Client: What chemical problem does this site on Arabidopsis chloroplastic pyridoxal reductase (PLR1) pose?

Target: CSNNTSNITTFKPLKLPLFWPWQKVKMGPLSVSPMGFGTWAWGNQLLWGYQTSMDDQLQQAFELALENGINLFDTADSYGTGRLNGQSERLLGKFIKESQGLKGKQNEVVVATKFAAYPWRLTSGQFVNACRASLDRLQIDQLGIGQLHWSTASYAPLQELVLWDGLVQMYEKGLVRAVGVSNYGPQQLVKIHDYLKTRGVPLCSAQVQFSLLSMGKEQLEIKSICDELGIRLISYSPLGLGMLTGKYSSSKLPTGPRSLLFRQILPGLEPLLLALSEIAKKRGKTMPQVAINWCICKGTVPIPGIKSVRHVEDNLGALGWKLTNDEQLQLEYAAKESPKSMIQNIFQTR

Starting minibinder: MKIRVEIRVESDDPEVLRYIALLIKWLVEEISKKYGVKVEVEIEERDGELRIRVEIEGDNPEALEKALEELLFRIMFLALELGAEVEIRIERE

Predicted complex (target, then binder):
């Protein structure tokens, strides 16, 4: 070796735009991990198989996510069935309060919750009280993000203006650090953005079904509007209720009501599932990790569910690497060649 | 041709159940228009439960299957968003 420090392998490390948890992304005034976790399975017995005996494992899964730098957790005041109404928020609050790693730092977790647009929430004060009830269940003084769970524009447009005023009041009273919406289509998203802007309240996030199974014209238009207006898109159902995991087939269906959807849809997903499998093998990743990484590559923050320690371990493997542009295009082409896709939430507007 | 769908929805809140019933009636009419199929719906409410019977009828098998597909997706997301338990049973003729 003739140069002074020139070993043939001495290189400056490449700085690649990877998706490590410490490489936070902006969401209005907040900084969040490039992936969050959703808690919609916490308290849902038939669809997701929740039992209270699982709470210790859920707590361990929460701690694992936290230890690995995840700071965004999404819940809703409607999550939890029957006597478990509100259970998702109660469990999240309990886990935050009991976390030793957060002792004295509970405000570093960004809690996002959603307030159902029930037809009996008819005044802005009632909507603000829904936020206070969520804070009580969560045992925290301030949310990271308060979200209107869906629009009422299709059937009660006057109610919607009241709910928008409720979001303004939540922000002005300091109950939330930021506001967001869920299930808003392109037209309503622009309208609420303009409404909040004239009142000095930035819309920080929009949450919709967005995945390789839900990237049609309308979802792409929502993403484009979010990019233009500085709104961060949060992707729910990034794995298509489990259809993108590679775990199921026409002869190996999930238990419960998902089996009906999987029977109808899964056979039409073969081109996409093959492309996912091929890229996963090539990269030494799992199919869920590839599907979640794709959402992050599109500039969204996906929120896969927390169901077990193993699921969190696997989902964390979606971080720290990036699909190439060619791999992204391959997946998108395969999705378009697939004759089936996800149908949107009943609540998504125009 | 006919497809019969029986849907059971459970919630401790009777106002949530009534809201779900209204949304399903709206949904069924939208599906009927969209796919050109005849849809009949019967809804029965009991203590903490809705029992919903949907009958989808038409001459085009592809339209019937698309109508069923949309019904299943929309009900699944409705139950998730409103924190309701759902069971679904399907019978084809």
């Amino acid at each position: 070796c003739s140069n002074n420090t020139s070993n043939i392998t001495t290189f400056k490390p490449l700085k690649l735009p990877l998706f490590w948890p410490w490489q936070k992304v902006k969401m209005g005034p907040l900084s969040v991990s490039p992936m969050g976790f959703g808690t919609w399975a916490w308290g849902n017995q038939l669809l997701w198989g929740y039992q209270t005996s699982m709470d210790d494992q859920l707590q361990q899964a929460f701690e694992l996510a936290l230890e690995n730098g995840i700071n965004l957790f999404d819940t809703a005041d409607s999550y939890g069935t029957g006597r478990l109404n509100g259970q998702s928020e109660r469990l999240l609050g309990k886990f935050i309060k009991e976390s030793q790693g957060l002792k004295g730092k509970q405000n570093e977790v960004v809690v996002a919750t959603k307030f159902a647009a029930y037809p009996w929430r008819l005044t802005s004060g009632q909507f603000v009280n829904a936020c206070r009830a969520s804070l009580d269940r969560l045992q925290i003084d301030q949310l990271g993000i308060g979200q209107l769970h869906w629009s009422t524009a299709s059937y009660a447009p006057l109610q919607e203006l009241v709910l928008w005023d409720g979001l303004v009041q939540m922000y002005e009273k300091g109950l939330v650090r930021a506001v967001g919406v869920s299930n808003y289509g392109p037209q309503q998203l622009v309208k609420i953005h303009d409404y909040l802007k004239t009142r000095g309240v930035p819309l920080c996030s929009a949450q919709v079904q967005f995945s390789l199974l839900s990237m049609g014209k309308e979802q792409l238009e929502i993403k484009s509007i979010c990019d233009e207006l500085g709104i961060r898109l949060i992707s729910y159902s990034p794995l298509g209720l489990g259809m993108l995991t590679g775990k199921y087939s026409s002869s190996k269906l999930p238990t419960g009501p998902r089996s009906l959807l999987f029977r109808q849809i899964l056979p039409g997903l073969e081109p996409l599932l093959l492309a996912l499998s091929e890229i996963a093998k090539k990269r030494g990743k799992t199919m869920p990790q590839v599907a979640i990484n794709w959402c992050i590559c599109k500039g969204t923050v996906p929120i896969p569910g927390i169901k077990s320690v193993r699921h969190v371990e696997d989902n964390l493997g979606a971080l720290g690497w990036k699909l190439t542009n060619d791999e992204q295009l391959q997946l998108e082409y395969a999705a378009k060649e697939s004759p089936k896709s996800m149908i949107q939430n009943i609540f998504q507007t125009r | 041709m006919k497809i019969r769908v029986e849907i059971r929805v459970e919630s401790d809140d009777p106002e949530v159940l009534r809201y779900i019933a209204l949304l399903i009636k709206w949904l069924v009419e939208e599906i009927s228009k969209k796919y050109g199929v005849k849809v009949e719906v019967e809804i029965e409410e009991r203590d903490g439960e809705l029992r919903i019977r949907v009958e989808i009828e038409g001459d085009n098998p592809e339209a019937l299957e698309k109508a069923l597909e949309e019904l299943l997706f929309r009900i699944m997301f409705l139950a998730l968003e409103l924190g309701a338990e759902v069971e679904i049973r399907i019978e084809r003729e």

Consultant: A binder must cover aromatic and aliphatic patches while satisfying the polar groups between them. All structures and binding effects here are computed, not measured.

Client: The first trial gives the binder tyrosine in place of Phe77, on helix 2, and phenylalanine in place of Ile88, on strand 4. What happens?

Consultant: It ranks about level, so the start remains the working design. Tyr77 adds hydrogen bonds to target Gln209 and Ser237, and Phe88 reaches target Pro257, without net benefit.

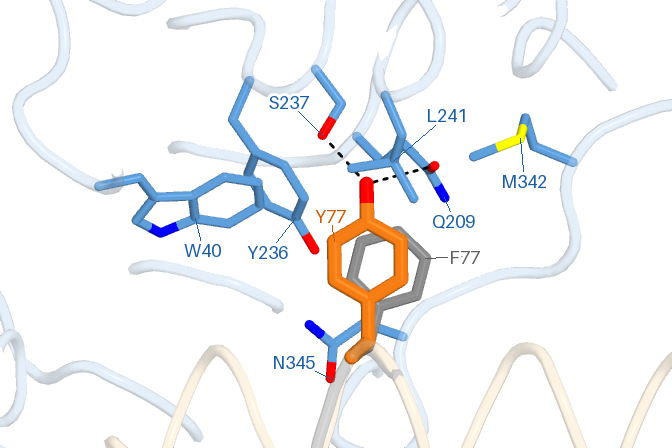
Tyrosine in place of Phe77 near target Gln209 and Ser237, with the old side chain gray, the new orange and target residues blue. Only one of the repeated predictions is pictured each time, with dashes for its possible hydrogen bonds; only those that persist from model to model count as bonds in the text.

Client: And leucine in place of Lys66, on helix 2, with tyrosine in place of Phe77?

Consultant: That probably ranks lower. Tyr77 makes the same hydrogen bonds, while Leu66, replacing a lysine with no steady partner, only grazes target Lys340.

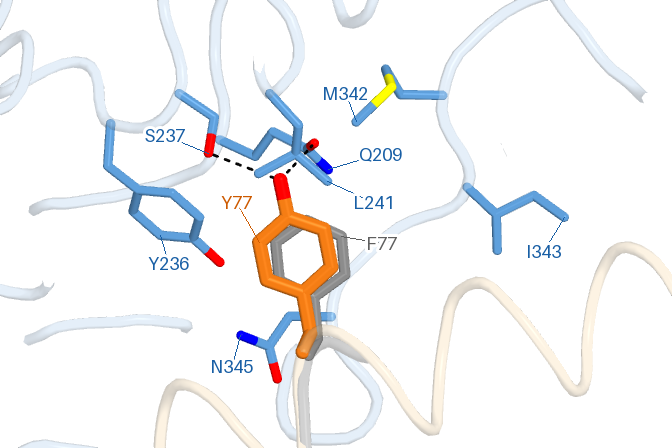
Tyrosine in place of Phe77 near target Tyr236 and Leu241.

Client: What about phenylalanine in place of Tyr19, on helix 1?

Consultant: It ranks higher and becomes the working design. The ring gives up hydrogen bonds to target Trp150 and Tyr155, keeps its packing and adds target Phe347. This aromatic patch seems to prefer a nonpolar partner.

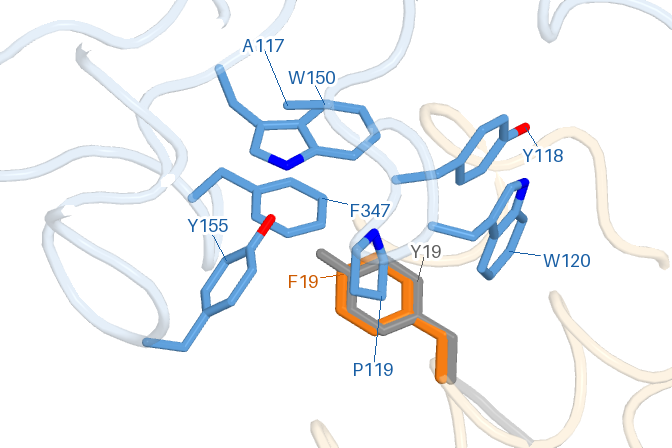
Phenylalanine in place of Tyr19 near target Trp150, Tyr155 and Phe347.

Client: Suppose we combine tyrosine in place of Phe19 and Phe77 with tryptophan in place of Phe73, on helix 2?

Consultant: The combination ranks lower. Trp73 adds target Leu241 and Met243, but Tyr19 loses target Phe347. Restoring that hydroxyl may contribute, though the effects are not separated.

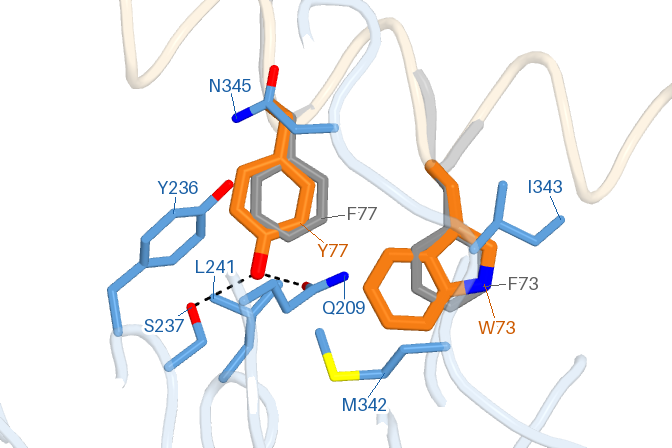
Tyrosine in place of Phe77 and tryptophan in place of Phe73, near target Leu241 and Met342.

Client: Now threonine in place of loop residue Ser11, again with tyrosine in place of Phe19 and Phe77?

Consultant: This too ranks lower. Thr11 gains only a glancing contact with target Gly82, Tyr19 again loses target Phe347, and binder Glu69 loses its salt bridge to target Lys340.

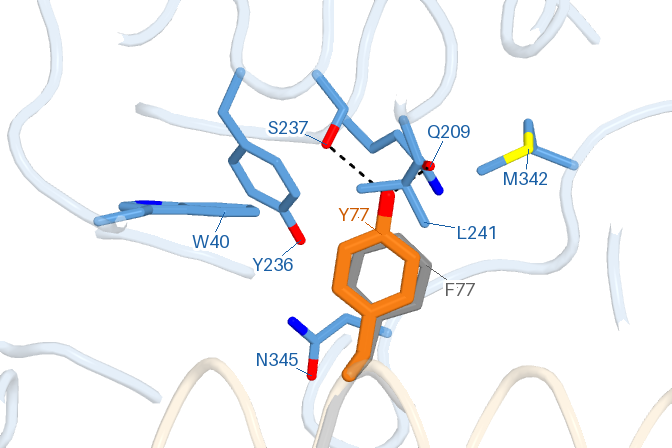
Tyrosine in place of Phe77 near target Trp40 and Gln209.

Client: And those two tyrosines with arginine in place of Leu80, on helix 2?

Consultant: The ranking hardly moves, so nothing is kept. Position 80 trades target Leu47 and Trp48 for Trp40 and Tyr236. Arginine can lie against aromatic rings, perhaps offsetting the cost of Tyr19.

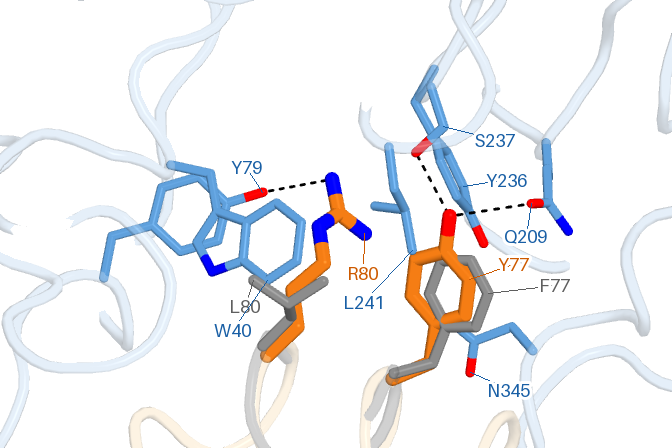
Tyrosine in place of Phe77 and arginine in place of Leu80, near target Trp40 and Tyr236.

Client: How does arginine in place of Glu15, on helix 1, fare?

Consultant: It ranks slightly higher and joins the working design. Both side chains rest against target Trp120. A cation may suit that ring better, although the contacts alone do not explain the gain.

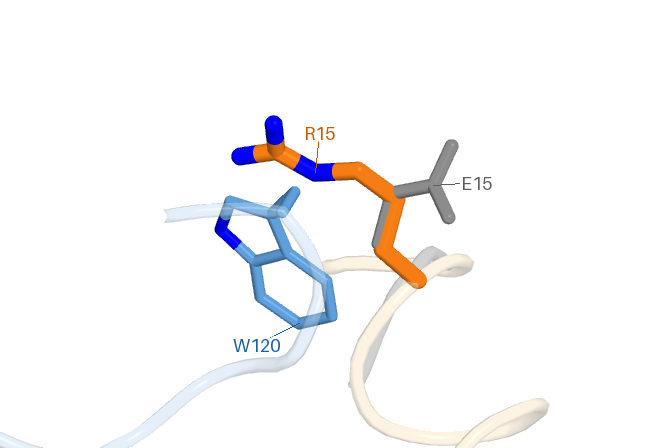
Arginine in place of Glu15 beside target Trp120.

Client: What does aspartate in place of Glu85, on strand 4, do?

Consultant: The design ranks lower. The shorter acid keeps hydrogen bonds to target Thr81 and the Leu46 backbone but loses target Gln45, suggesting that reach matters here.

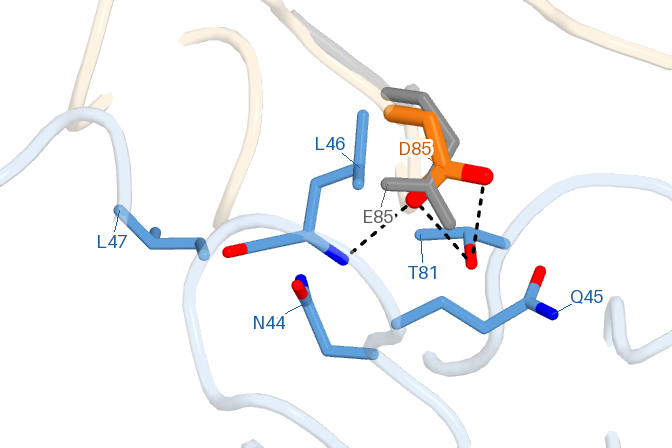
Aspartate in place of Glu85 near target Gln45, Leu46 and Thr81.

Client: What if isoleucine in place of Leu80 accompanies that mutation?

Consultant: The pair ranks slightly lower than the working design. Ile80 exchanges target Trp48 for Leu46, while Asp85 holds only target Thr81, losing the glutamate's bonds to the target backbone.

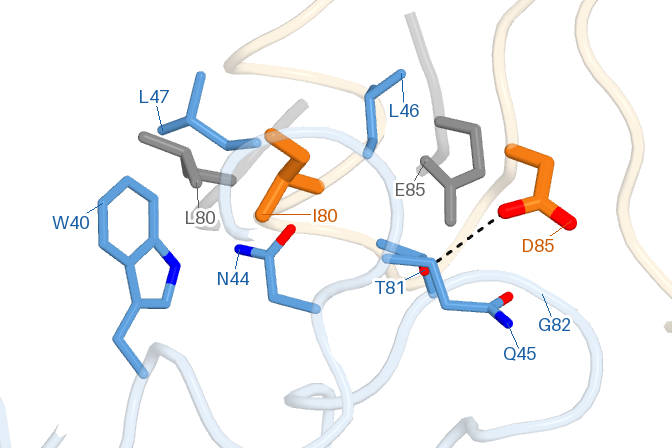
Isoleucine in place of Leu80 and aspartate in place of Glu85, near target Leu46 and Thr81.

Client: How about glutamate in place of Arg15, tyrosine in place of Phe19 and tryptophan in place of Phe77?

Consultant: That trial ranks far lower. It undoes both earlier gains, and Trp77 swaps target Gln209 and Met342 for Ile343 and Gln344. The bulkier ring may fit poorly, but its share is unknown.

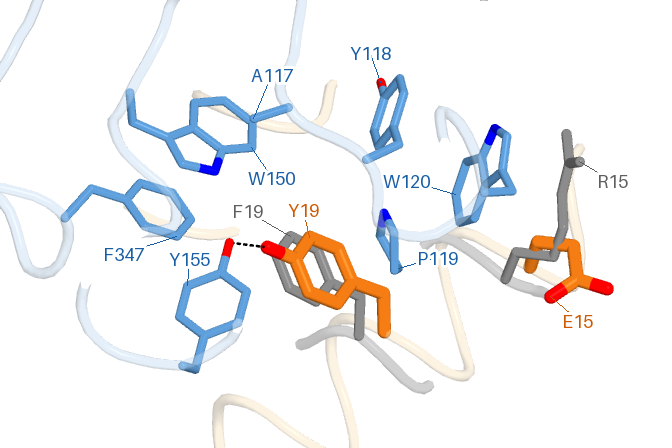
Tyrosine in place of Phe19 and glutamate in place of Arg15, near target Trp120 and Tyr155.

Client: Take methionine in place of Leu22 and leucine in place of Val28, on helix 1, with methionine in place of Glu70 and tyrosine in place of Phe77, on helix 2. The result?

Consultant: It ranks about the same and is set aside. Met22 newly reaches target Tyr155, but Met70 only brushes target Ile343, where the glutamate packed. Position 28 still has no steady target contact.

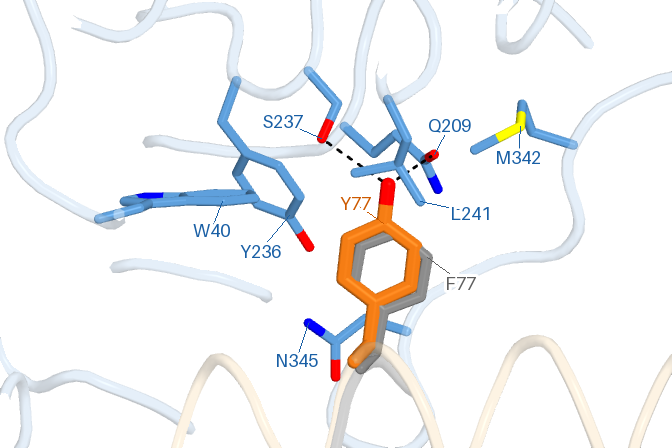
Tyrosine in place of Phe77 near target Tyr236 and Ser237.

Client: And methionine in place of both Leu22 and Glu70, tyrosine in place of Phe77, isoleucine in place of Leu80 and aspartate in place of Glu85?

Consultant: Together they rank slightly higher, and all are carried forward. Met22 gains target Tyr155, Met70 lies against target Ile343, and Tyr77 adds target Leu241 and a hydrogen bond to Ser237. Ile80 and Asp85 shed contacts and ranked slightly lower as a pair, so context seems to matter. No single mutation earns the credit.

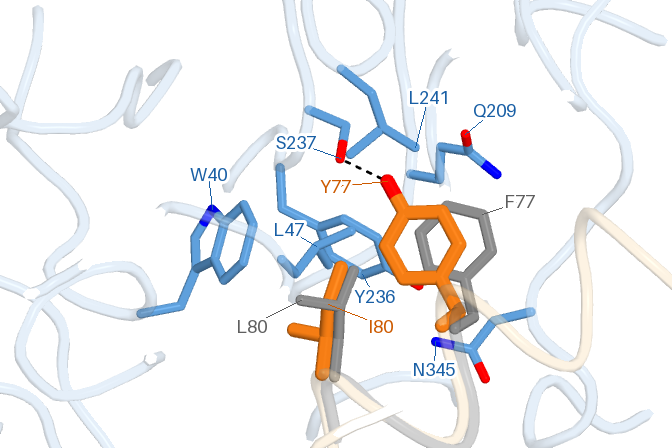
Tyrosine in place of Phe77 and isoleucine in place of Leu80, near target Trp40, Leu47 and Ser237.

Client: What of glutamate in place of Arg74, on helix 2, with phenylalanine in place of Tyr77?

Consultant: The ranking is essentially unchanged, and the working design stays. Position 74 shifts its hydrogen bond from the backbone of target Gln344 to that of Ile346. Phe77 retains only target Tyr236 and Asn345, while binder Trp26 gains aromatic neighbors, possibly compensating.

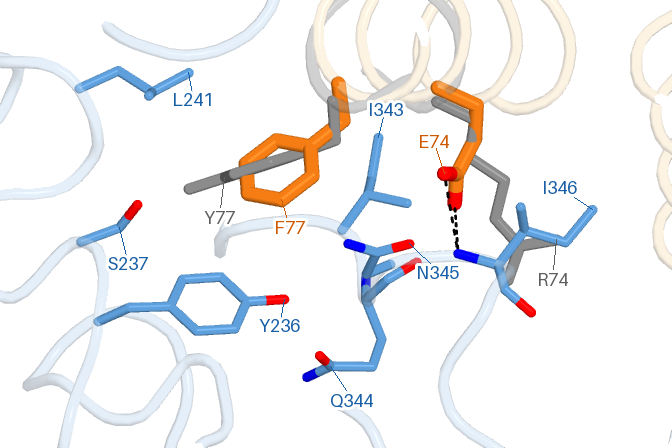
Phenylalanine in place of Tyr77 and glutamate in place of Arg74, near target Tyr236 and Ile346.

Client: And, along helix 2, valine in place of Leu72, glutamate in place of Phe73 and tryptophan in place of Glu81?

Consultant: This set ranks lower. Val72 scarcely reaches target Leu260 and Leu261, Glu73 brings charge among nonpolar side chains, and Trp81 loses hydrogen bonds to target Asn183 and Asn345. Any of these could be responsible.

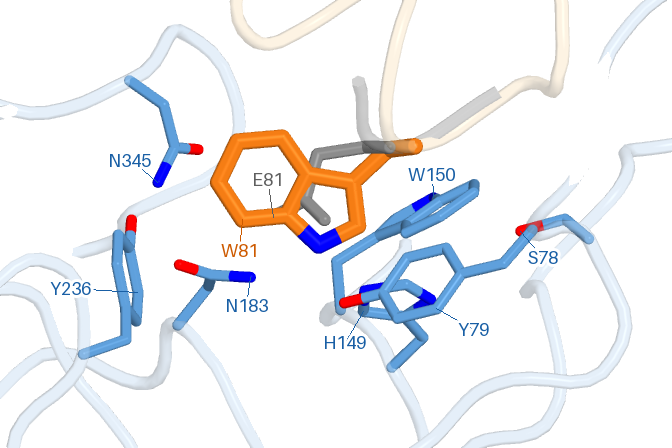
Tryptophan in place of Glu81 near target His149, Asn183 and Asn345.

Client: Which design is best overall?

Consultant: The one carrying Arg15, Phe19, Met22, Met70, Tyr77, Ile80 and Asp85. It ranks far higher than the start, with a confidently predicted interface.

Sequence: MKIRVEIRVESDDPRVLRFIAMLIKWLVEEISKKYGVKVEVEIEERDGELRIRVEIEGDNPEALEKALEMLLFRIMYLAIELGADVEIRIERE

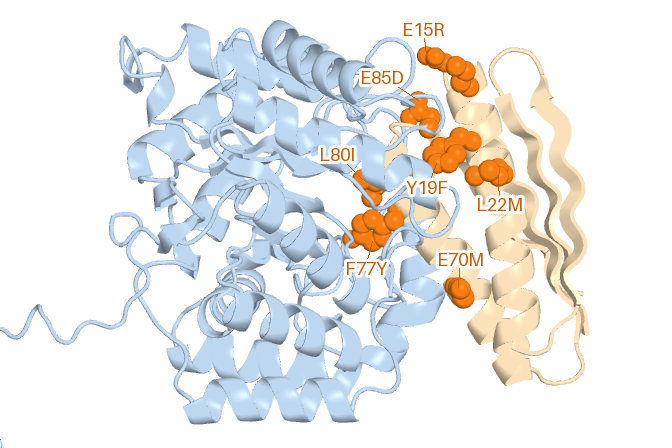
The final complex, with the target pale blue, the binder pale orange and side chains that differ from the start as orange spheres.

Client: So what does this target want?

Consultant: On helix 1, the predictions favor phenylalanine at 19, against target Trp150, Tyr155 and Phe347, and more mildly arginine at 15, beside target Trp120. Only these gains come from single mutations.

On helix 2, they appear to favor sizable nonpolar residues at 72 and 73, near target Leu261, phenylalanine or tyrosine at 77, against target Tyr236, and glutamate at 81, hydrogen bonding to target His149, Asn183 and Asn345. Binder Met22, Met70, Tyr77, Ile80 and Asp85 are supported only as a group.

The predictions argue against tyrosine at 19 or shortening Glu85 alone and, less certainly, against tryptophan at 73, 77 or 81, valine at 72 or glutamate at 73. Extra hydrogen bonds do not by themselves ensure better predicted binding.